# Side-chain choices in a minibinder against a DUF1579 protein

The target, a DUF1579 domain-containing protein from Rhodanobacteraceae: MFKHLPWSFAFAGMLSIAGALAAEAGPQPPPEMAALYPRVGTWKVLMRTGPSESLPKGGVDNGVMVMKKGPSGFSIVQEFTSHGTSGDVVGQSYAWWDAKAKAYKSVWCDNMQGCVDFVTVVKGNSWTVELDGESNGKKVHTTIRATMSADRNRIEEEVANAYDGGPMHVETVSYYTRIPDSGAARETHAQ

The starting binder, 64 residues long: MSTLHYQFYLFQYNRAKNVLRGARAKLAEQRRTGEATDEEVRDTEEEIAALEKAIAKLRRILAQ

Backbone model:
Amino acid sequence: MFKHLPWSFAFAGMLSIAGALAAEAGPQPPPEMAALYPRVGTWKVLMRTGPSESLPKGGVDNGVMVMKKGPSGFSIVQEFTSHGTSGDVVGQSYAWWDAKAKAYKSVWCDNMQGCVDFVTVVKGNSWTVELDGESNGKKVHTTIRATMSADRNRIEEEVANAYDGGPMHVETVSYYTRIPDSGAARETHAQ
Amino acid sequence: MSTLHYQFYLFQYNRAKNVLRGARAKLAEQRRTGEATDEEVRDTEEEIAALEKAIAKLRRILAQ
Repeated sequence: MFKHLPWSFAFAGMLSIAGALAAEAGPQPPPEMAALYPRVGTWKVLMRTGPSESLPKGGVDNGVMVMKKGPSGFSIVQEFTSHGTSGDVVGQSYAWWDAKAKAYKSVWCDNMQGCVDFVTVVKGNSWTVELDGESNGKKVHTTIRATMSADRNRIEEEVANAYDGGPMHVETVSYYTRIPDSGAARETHAQ
Repeated sequence: MSTLHYQFYLFQYNRAKNVLRGARAKLAEQRRTGEATDEEVRDTEEEIAALEKAIAKLRRILAQ
């Protein structure tokens, strides 16, 4: 079963409270960006992937996600690294609100697959991606679901697949723990 | 195949190659030292065979 999907690296973060700040100089981001801002910060990541055809013994990977606001808050921008069973992964992402599409858009790029783009649905403290595809006559339906804890210090994420209309099976579960913004955060990400 | 599914399979392919390289190194060490049991060696050999089969399948999928 369980496969580590690169999309799980892009989904950290959660609902933010729009600030009460006075009007800023220059263009303002769409208010819908506020849903992405809770993801800002530095996170320790533990990824557990179950056994599957392409990963017979499953695996464990440990990483660091650093998420920042992009220019003027029009996006959030991620730097990611991980190590473990999957090898060394380095990834980057952008996420934003596309007002024309009325959708949250993301691009994720890494050293294992290149770049992937997708749409995310945000609902309260949770967000999801649903993807459908077909190869060799087999249909694959993928869901990625993430939920941020009430105290905003933890994210749990699940990647699940269904083949040919079969049952959904969870393939990877990822646990994100916020690293406080004290000096300790910079020392955990590279090791 | 859609772009998303191509990249989904490409990730699995590259991950499987990384794991295969590690499993082959593990088997070579097991054989070199003789410290692994016969069962442990067979387990590693079975993992390698499964990975080789999966990689061949993924290569065919990615070639479409």

The site combines strands and loops. The binder's first helix runs from a strand surface around target Val116 and Leu131, past target Met112, to the loop carrying target Ser86. Its second helix lies along the target loop from Glu53 to Lys57. All structures and binding effects described here are computed, and none is measured.

## The two helices and their partners

A quick pass on L4V/Q7L predicts weaker binding than the start, our initial running best. The shorter Val4 keeps target Val116 but no longer reaches Leu131. Leu7 cannot make the hydrogen bond from Gln7 to the backbone of target Cys115. Either loss could be responsible.

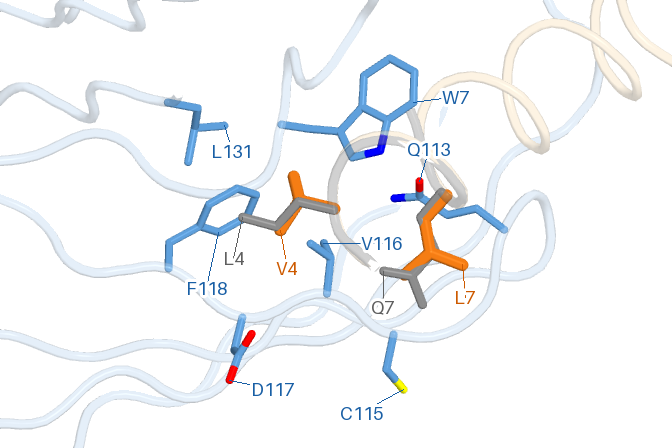
Q7L and L4V near target Cys115, Val116 and Leu131, with old side chains gray, new ones orange and target residues blue. These views use one predicted model apiece and draw its polar contacts as dashes; the text goes by what most predictions agree on, which may be fewer bonds.

Should R15M/I61V be adopted, the target is expected to be held far more weakly. Met15 rests against target Leu55 and Ser86 as arginine does, but lacks its charge and hydrogen-bond donors. Binder position 61 only grazes the target either way, while binder Gln64 loses its hydrogen bond to target Asn136. Arginine is plausibly the greater loss, though it is not changed alone.

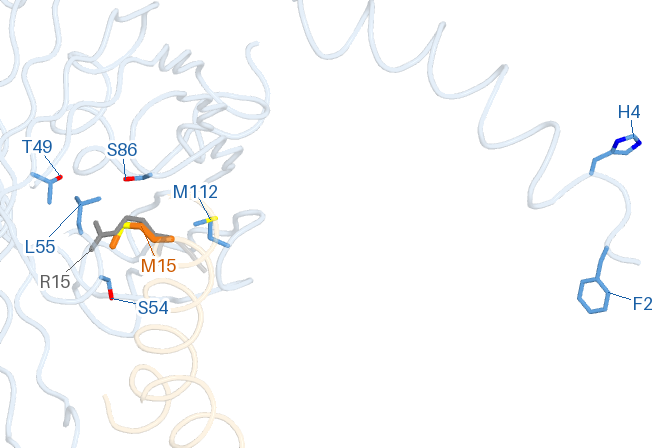
R15M beside target Ser54, Leu55 and Ser86.

There is reason to expect that Y9R/E47D weakens binding. Arg9 replaces tyrosine's packing against target Ser135 with a hydrogen bond, and Asp47 preserves the salt bridge to target Lys57. The cost may lie elsewhere, since binder Gln12 loses its hydrogen bond to target Ser54 and binder Ala50 leaves target Pro56.

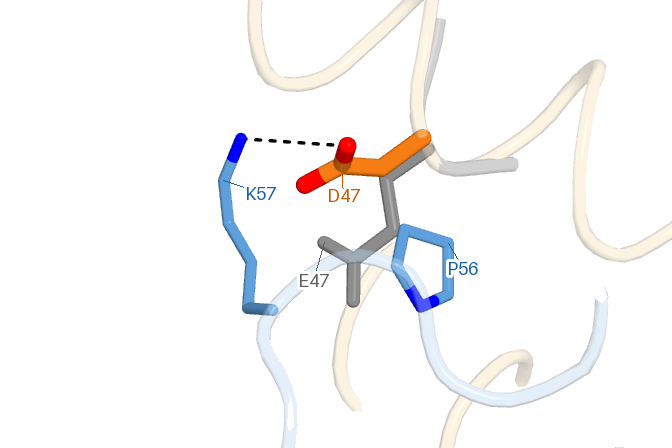
E47D beside target Pro56 and Lys57.

## The target loop from Glu53 to Lys57

For Q12A/A50F, the prediction is strongly unfavorable. Ala12 touches target Pro6 but cannot keep glutamine's hydrogen bond to target Ser54. Phe50 adds target Glu53 to alanine's contact with Pro56. The missing bond, the added bulk or both may unsettle the fit.

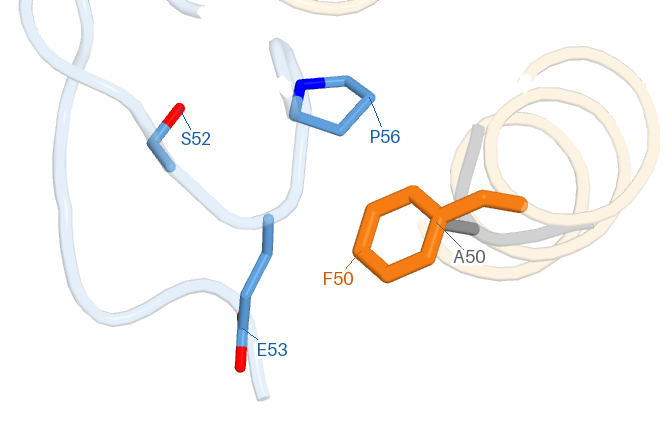
A50F beside target Ser52, Glu53 and Pro56.

If we introduce D43Y, we see looser predicted binding. Asp43 forms a salt bridge with target Lys57, whereas the neutral tyrosine merely lies against it. This suggests that the lysine is better served here by an opposite charge than by a ring.

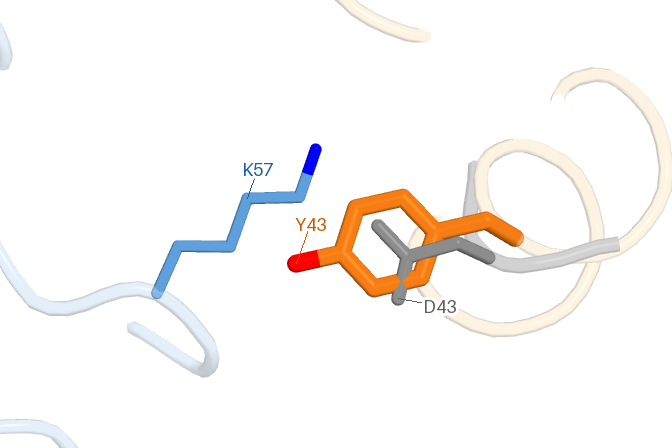
D43Y beside target Lys57.

Taken as a pair, A54H/L58T is predicted to favor binding, and it becomes the running best. His54 touches target Glu53 and Ser54 as alanine does, and Thr58 gives up leucine's faint contact with Ser54. Farther away, binder Met1 meets target Ser135 and binder Ser2 gains backbone hydrogen bonding with target Glu134. These additions may help, as the local contacts explain little.

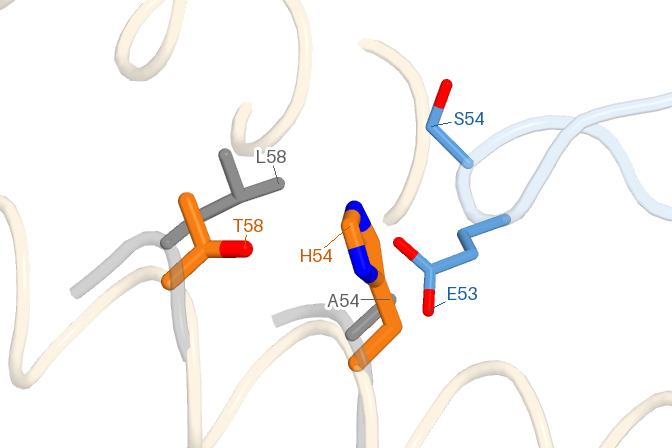
A54H and L58T beside target Glu53 and Ser54.

## The strands beneath binder position 4

A quick look at L4W/N14W predicts much weaker binding. Trp4 exchanges leucine's packing against target Val116, Leu131 and Asp132 for a hydrogen bond to the backbone of Asp117. Trp14 still touches target Met112 but loses asparagine's bond to its backbone. The binder shifts, perhaps to accommodate the large rings, and those Met1 and Ser2 contacts disappear.

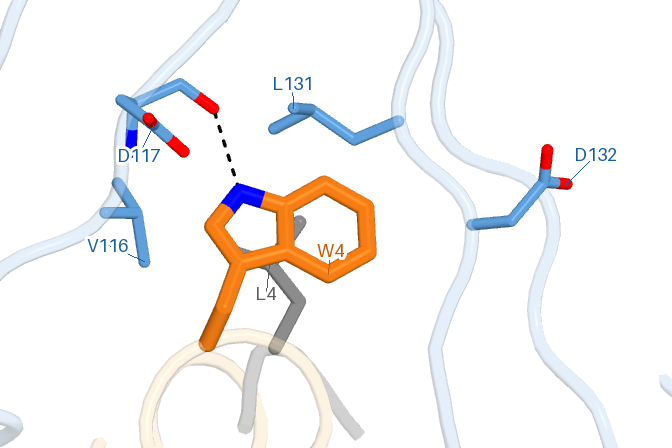
L4W near target Val116, Asp117 and Leu131, with the old binder laid onto the new pose.

Should L4Y be adopted, the modelled grip on the target tightens, and this change is carried forward. Tyr4 keeps leucine's three partners, extends to target Gly133, Val140 and Thr142, and hydrogen-bonds to Thr142. A flat ring with a polar tip seems compatible with this mixed surface, although that does not establish the added contacts as the cause.

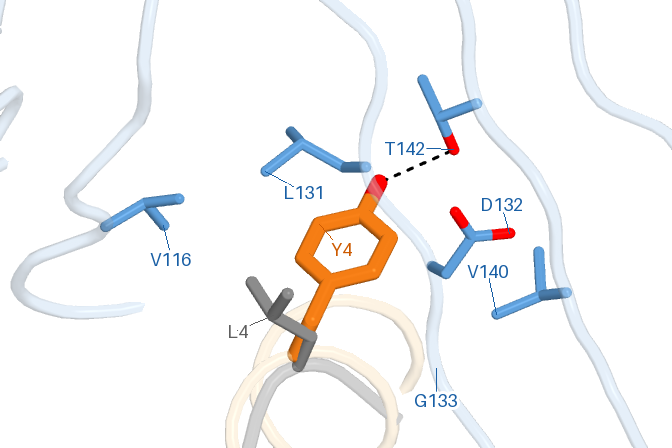
L4Y among target Val116, Leu131, Val140 and Thr142.

## The second helix and the middle of the first

There is reason to expect that H54A/T58Y strengthens binding, and it becomes the running best. Binder position 54 returns to alanine, keeping only target Glu53. Where Thr58 has no lasting contact, Tyr58 lies against target Glu53 and Ser54, hydrogen-bonding to the former and to the backbone of the latter. Binder Arg15 also gains a hydrogen bond to target Ser52. Tyrosine's reach is a likely contributor, though the two changes come together.

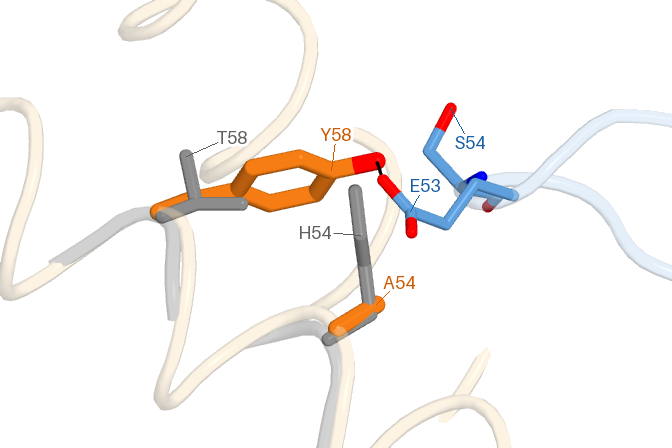
H54A and T58Y beside target Glu53 and Ser54.

For Y9L, the prediction is essentially no effect, so Tyr9 stays. The tyrosine only brushes target Tyr163, and leucine finds no steady partner. A few contacts elsewhere lapse without evident cost.

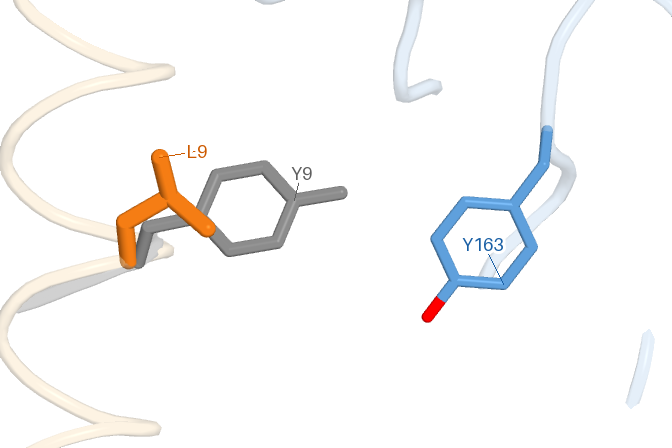
Y9L near target Tyr163.

If we introduce L10T/Y58H, we see far looser computed binding. Thr10 keeps leucine's contact with target Gln113, but the shorter His58 loses all of tyrosine's links to target Glu53 and Ser54. The binder moves, and its Met1 and Ser2 contacts are lost. This points toward position 58 without clearing L10T.

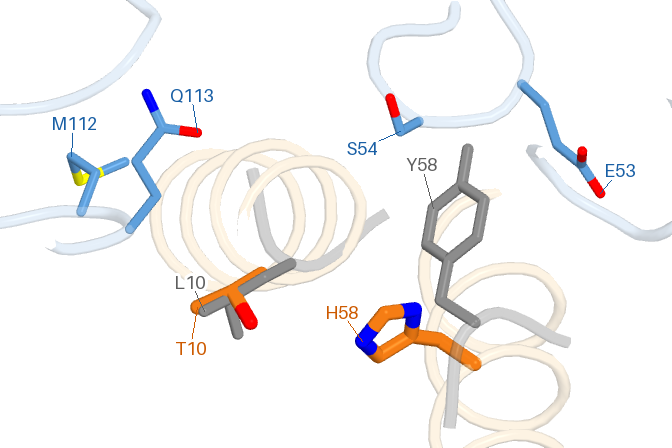
Y58H and L10T with target Glu53, Ser54, Met112 and Gln113.

Taken together, L51M/K57T is predicted to disfavor binding. Met51 covers target Ser54 and Pro56 just as leucine does. Binder Lys57, however, lies against target Glu53 and forms a salt bridge with it, and the short, neutral threonine does neither. The lost charge pair is the likelier cause.

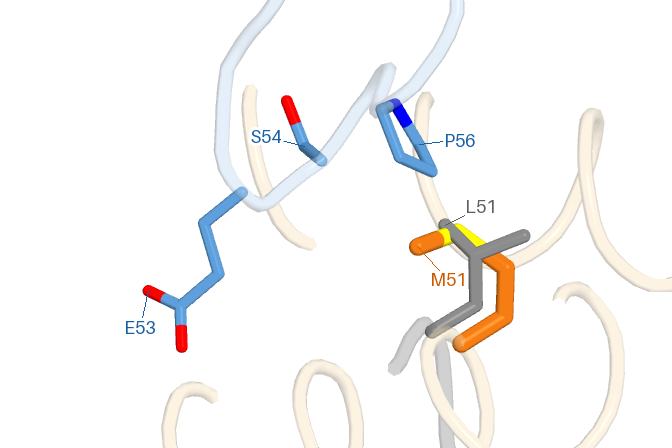
L51M beside target Glu53, Ser54 and Pro56.

A quick pass on V19M/A54R predicts a large loss of binding. Met19 adds target Thr85 to valine's contact with Leu55. Arg54 leaves alanine's partner, target Glu53, for Pro56 and a hydrogen bond to the Ser54 backbone. Meanwhile binder Arg15, Ala16 and Asn18 lose contacts with target Ser52, Ser54 and Ser86, respectively, so the longer side chains may disturb their neighbors' fit.

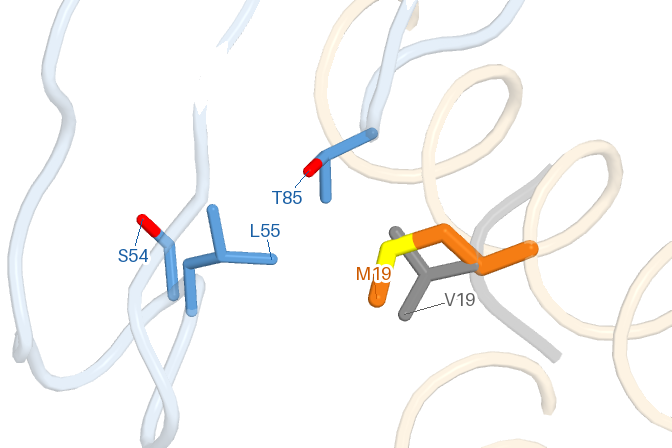
V19M beside target Ser54, Leu55 and Thr85.

## The opening turns of the first helix

Should Q7A/F8Q be adopted, the target is expected to be held much more weakly. Ala7 touches target Gln113 but loses glutamine's hydrogen bond to the Cys115 backbone. Phe8 rests against target Val140, Asn161 and Tyr163, whereas Gln8 only skims Gln113. A polar link and an aromatic contact vanish together, so we cannot divide the cost.

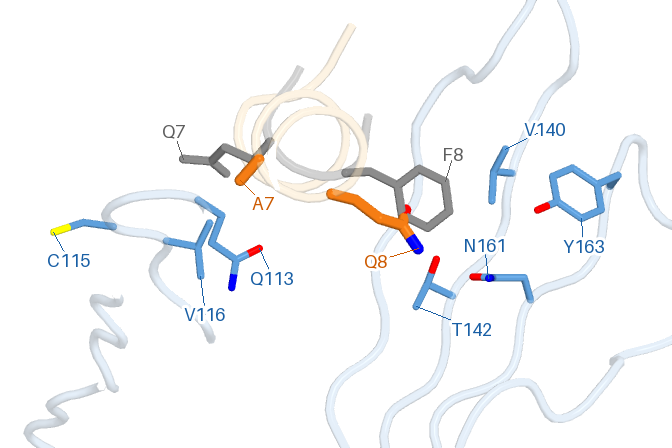
F8Q and Q7A with target Gln113, Cys115, Val140, Asn161 and Tyr163.

There is reason to expect that Y4A leaves binding about as strong, and the running best keeps Tyr4. Alanine gives up the broad packing and the hydrogen bond to target Thr142, scarcely reaching Asp132 and Gly133. The contacts do not explain this tolerance, and it cautions us against crediting them for tyrosine's advantage over leucine.

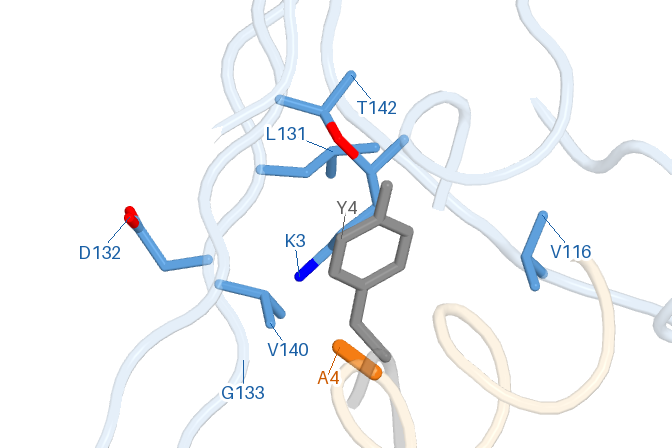
Y4A among target Leu131, Asp132, Gly133 and Thr142.

For H5L, the computed effect is about neutral, and His5 stays. Leucine keeps histidine's contacts with target Gly133, Glu134 and Ser135, and picks up target Val140 as binder Tyr4 releases it. Covering this surface apparently does not require histidine's polar ring.

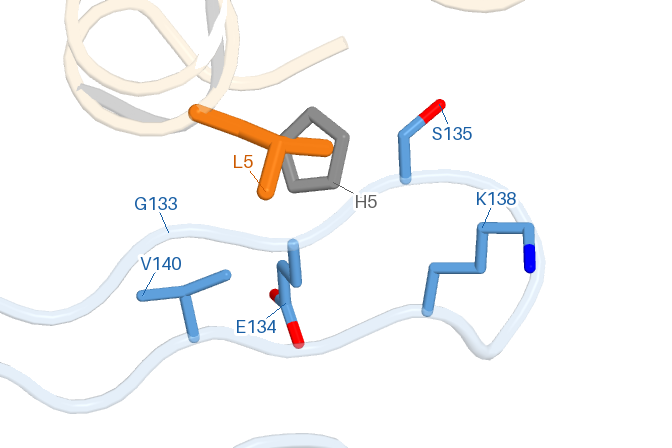
H5L beside target Gly133, Glu134, Ser135 and Val140.

## The surface of target Pro56

If we introduce L51N, we see looser predicted binding. Leu51 covers target Ser54 and Pro56, while Asn51 hydrogen-bonds to the Ser54 backbone and leaves the proline. Binder Gln12 and Arg15 also lose hydrogen bonds to target Ser54 and Ser52, respectively. Nonpolar packing on the proline ring may help seat the loop for those bonds.

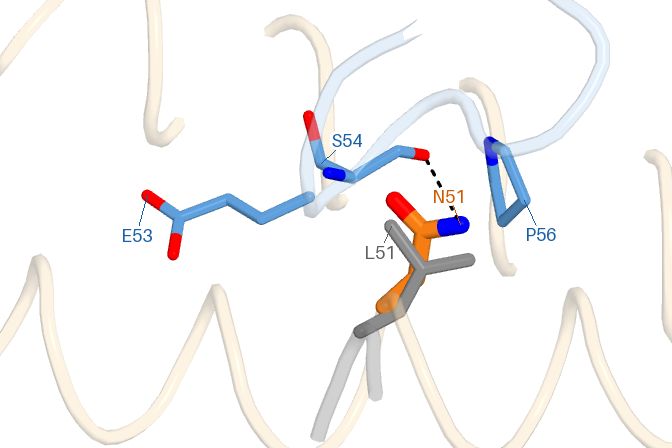
L51N beside target Glu53, Ser54 and Pro56.

## The interface as a whole

The best design overall is the H54A/T58Y mutant, which differs from the start by L4Y/L58Y and is predicted to bind far better.

Its sequence: MSTYHYQFYLFQYNRAKNVLRGARAKLAEQRRTGEATDEEVRDTEEEIAALEKAIAKYRRILAQ

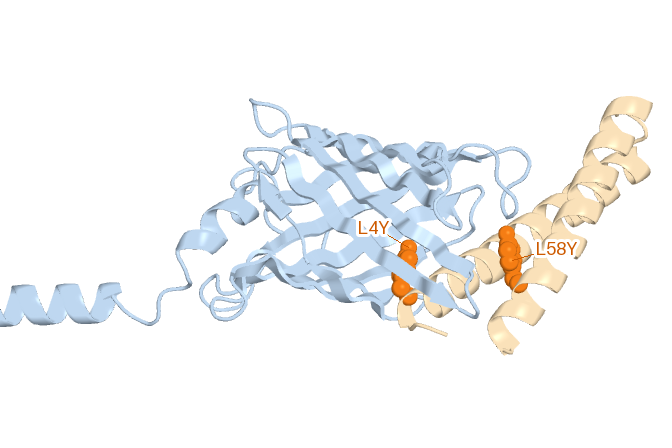
The final complex, with the target pale blue, the binder pale orange and side chains that differ from the start as orange spheres.

Along the target's Glu53 to Lys57 loop, the predictions favor a binder with tyrosine at 58, nonpolar leucine at 51, and hydrogen-bonding Gln12 and Arg15. They also favor complementary charges at both ends: binder Lys57 for target Glu53, and binder Asp43 and Glu47 near target Lys57. Of these preferences, only those at 43 and 51 rest on single changes.

On the first helix, the favored design places aromatic Phe8 against the strands and offers the amides of Gln7 and Asn14 to the target backbone. Tyrosine outperforms leucine at binder position 4, although alanine does about as well as tyrosine, and positions 5 and 9 tolerate leucine.

The predictions argue against removing those amides and charges or putting asparagine at 51. Paired changes also counsel caution with tryptophan at 4 and 14, and with added bulk at 19, 50 and 54, though histidine at 54 appears in a favorable pair. They favor weighing each new contact against what the rest of the interface gives up.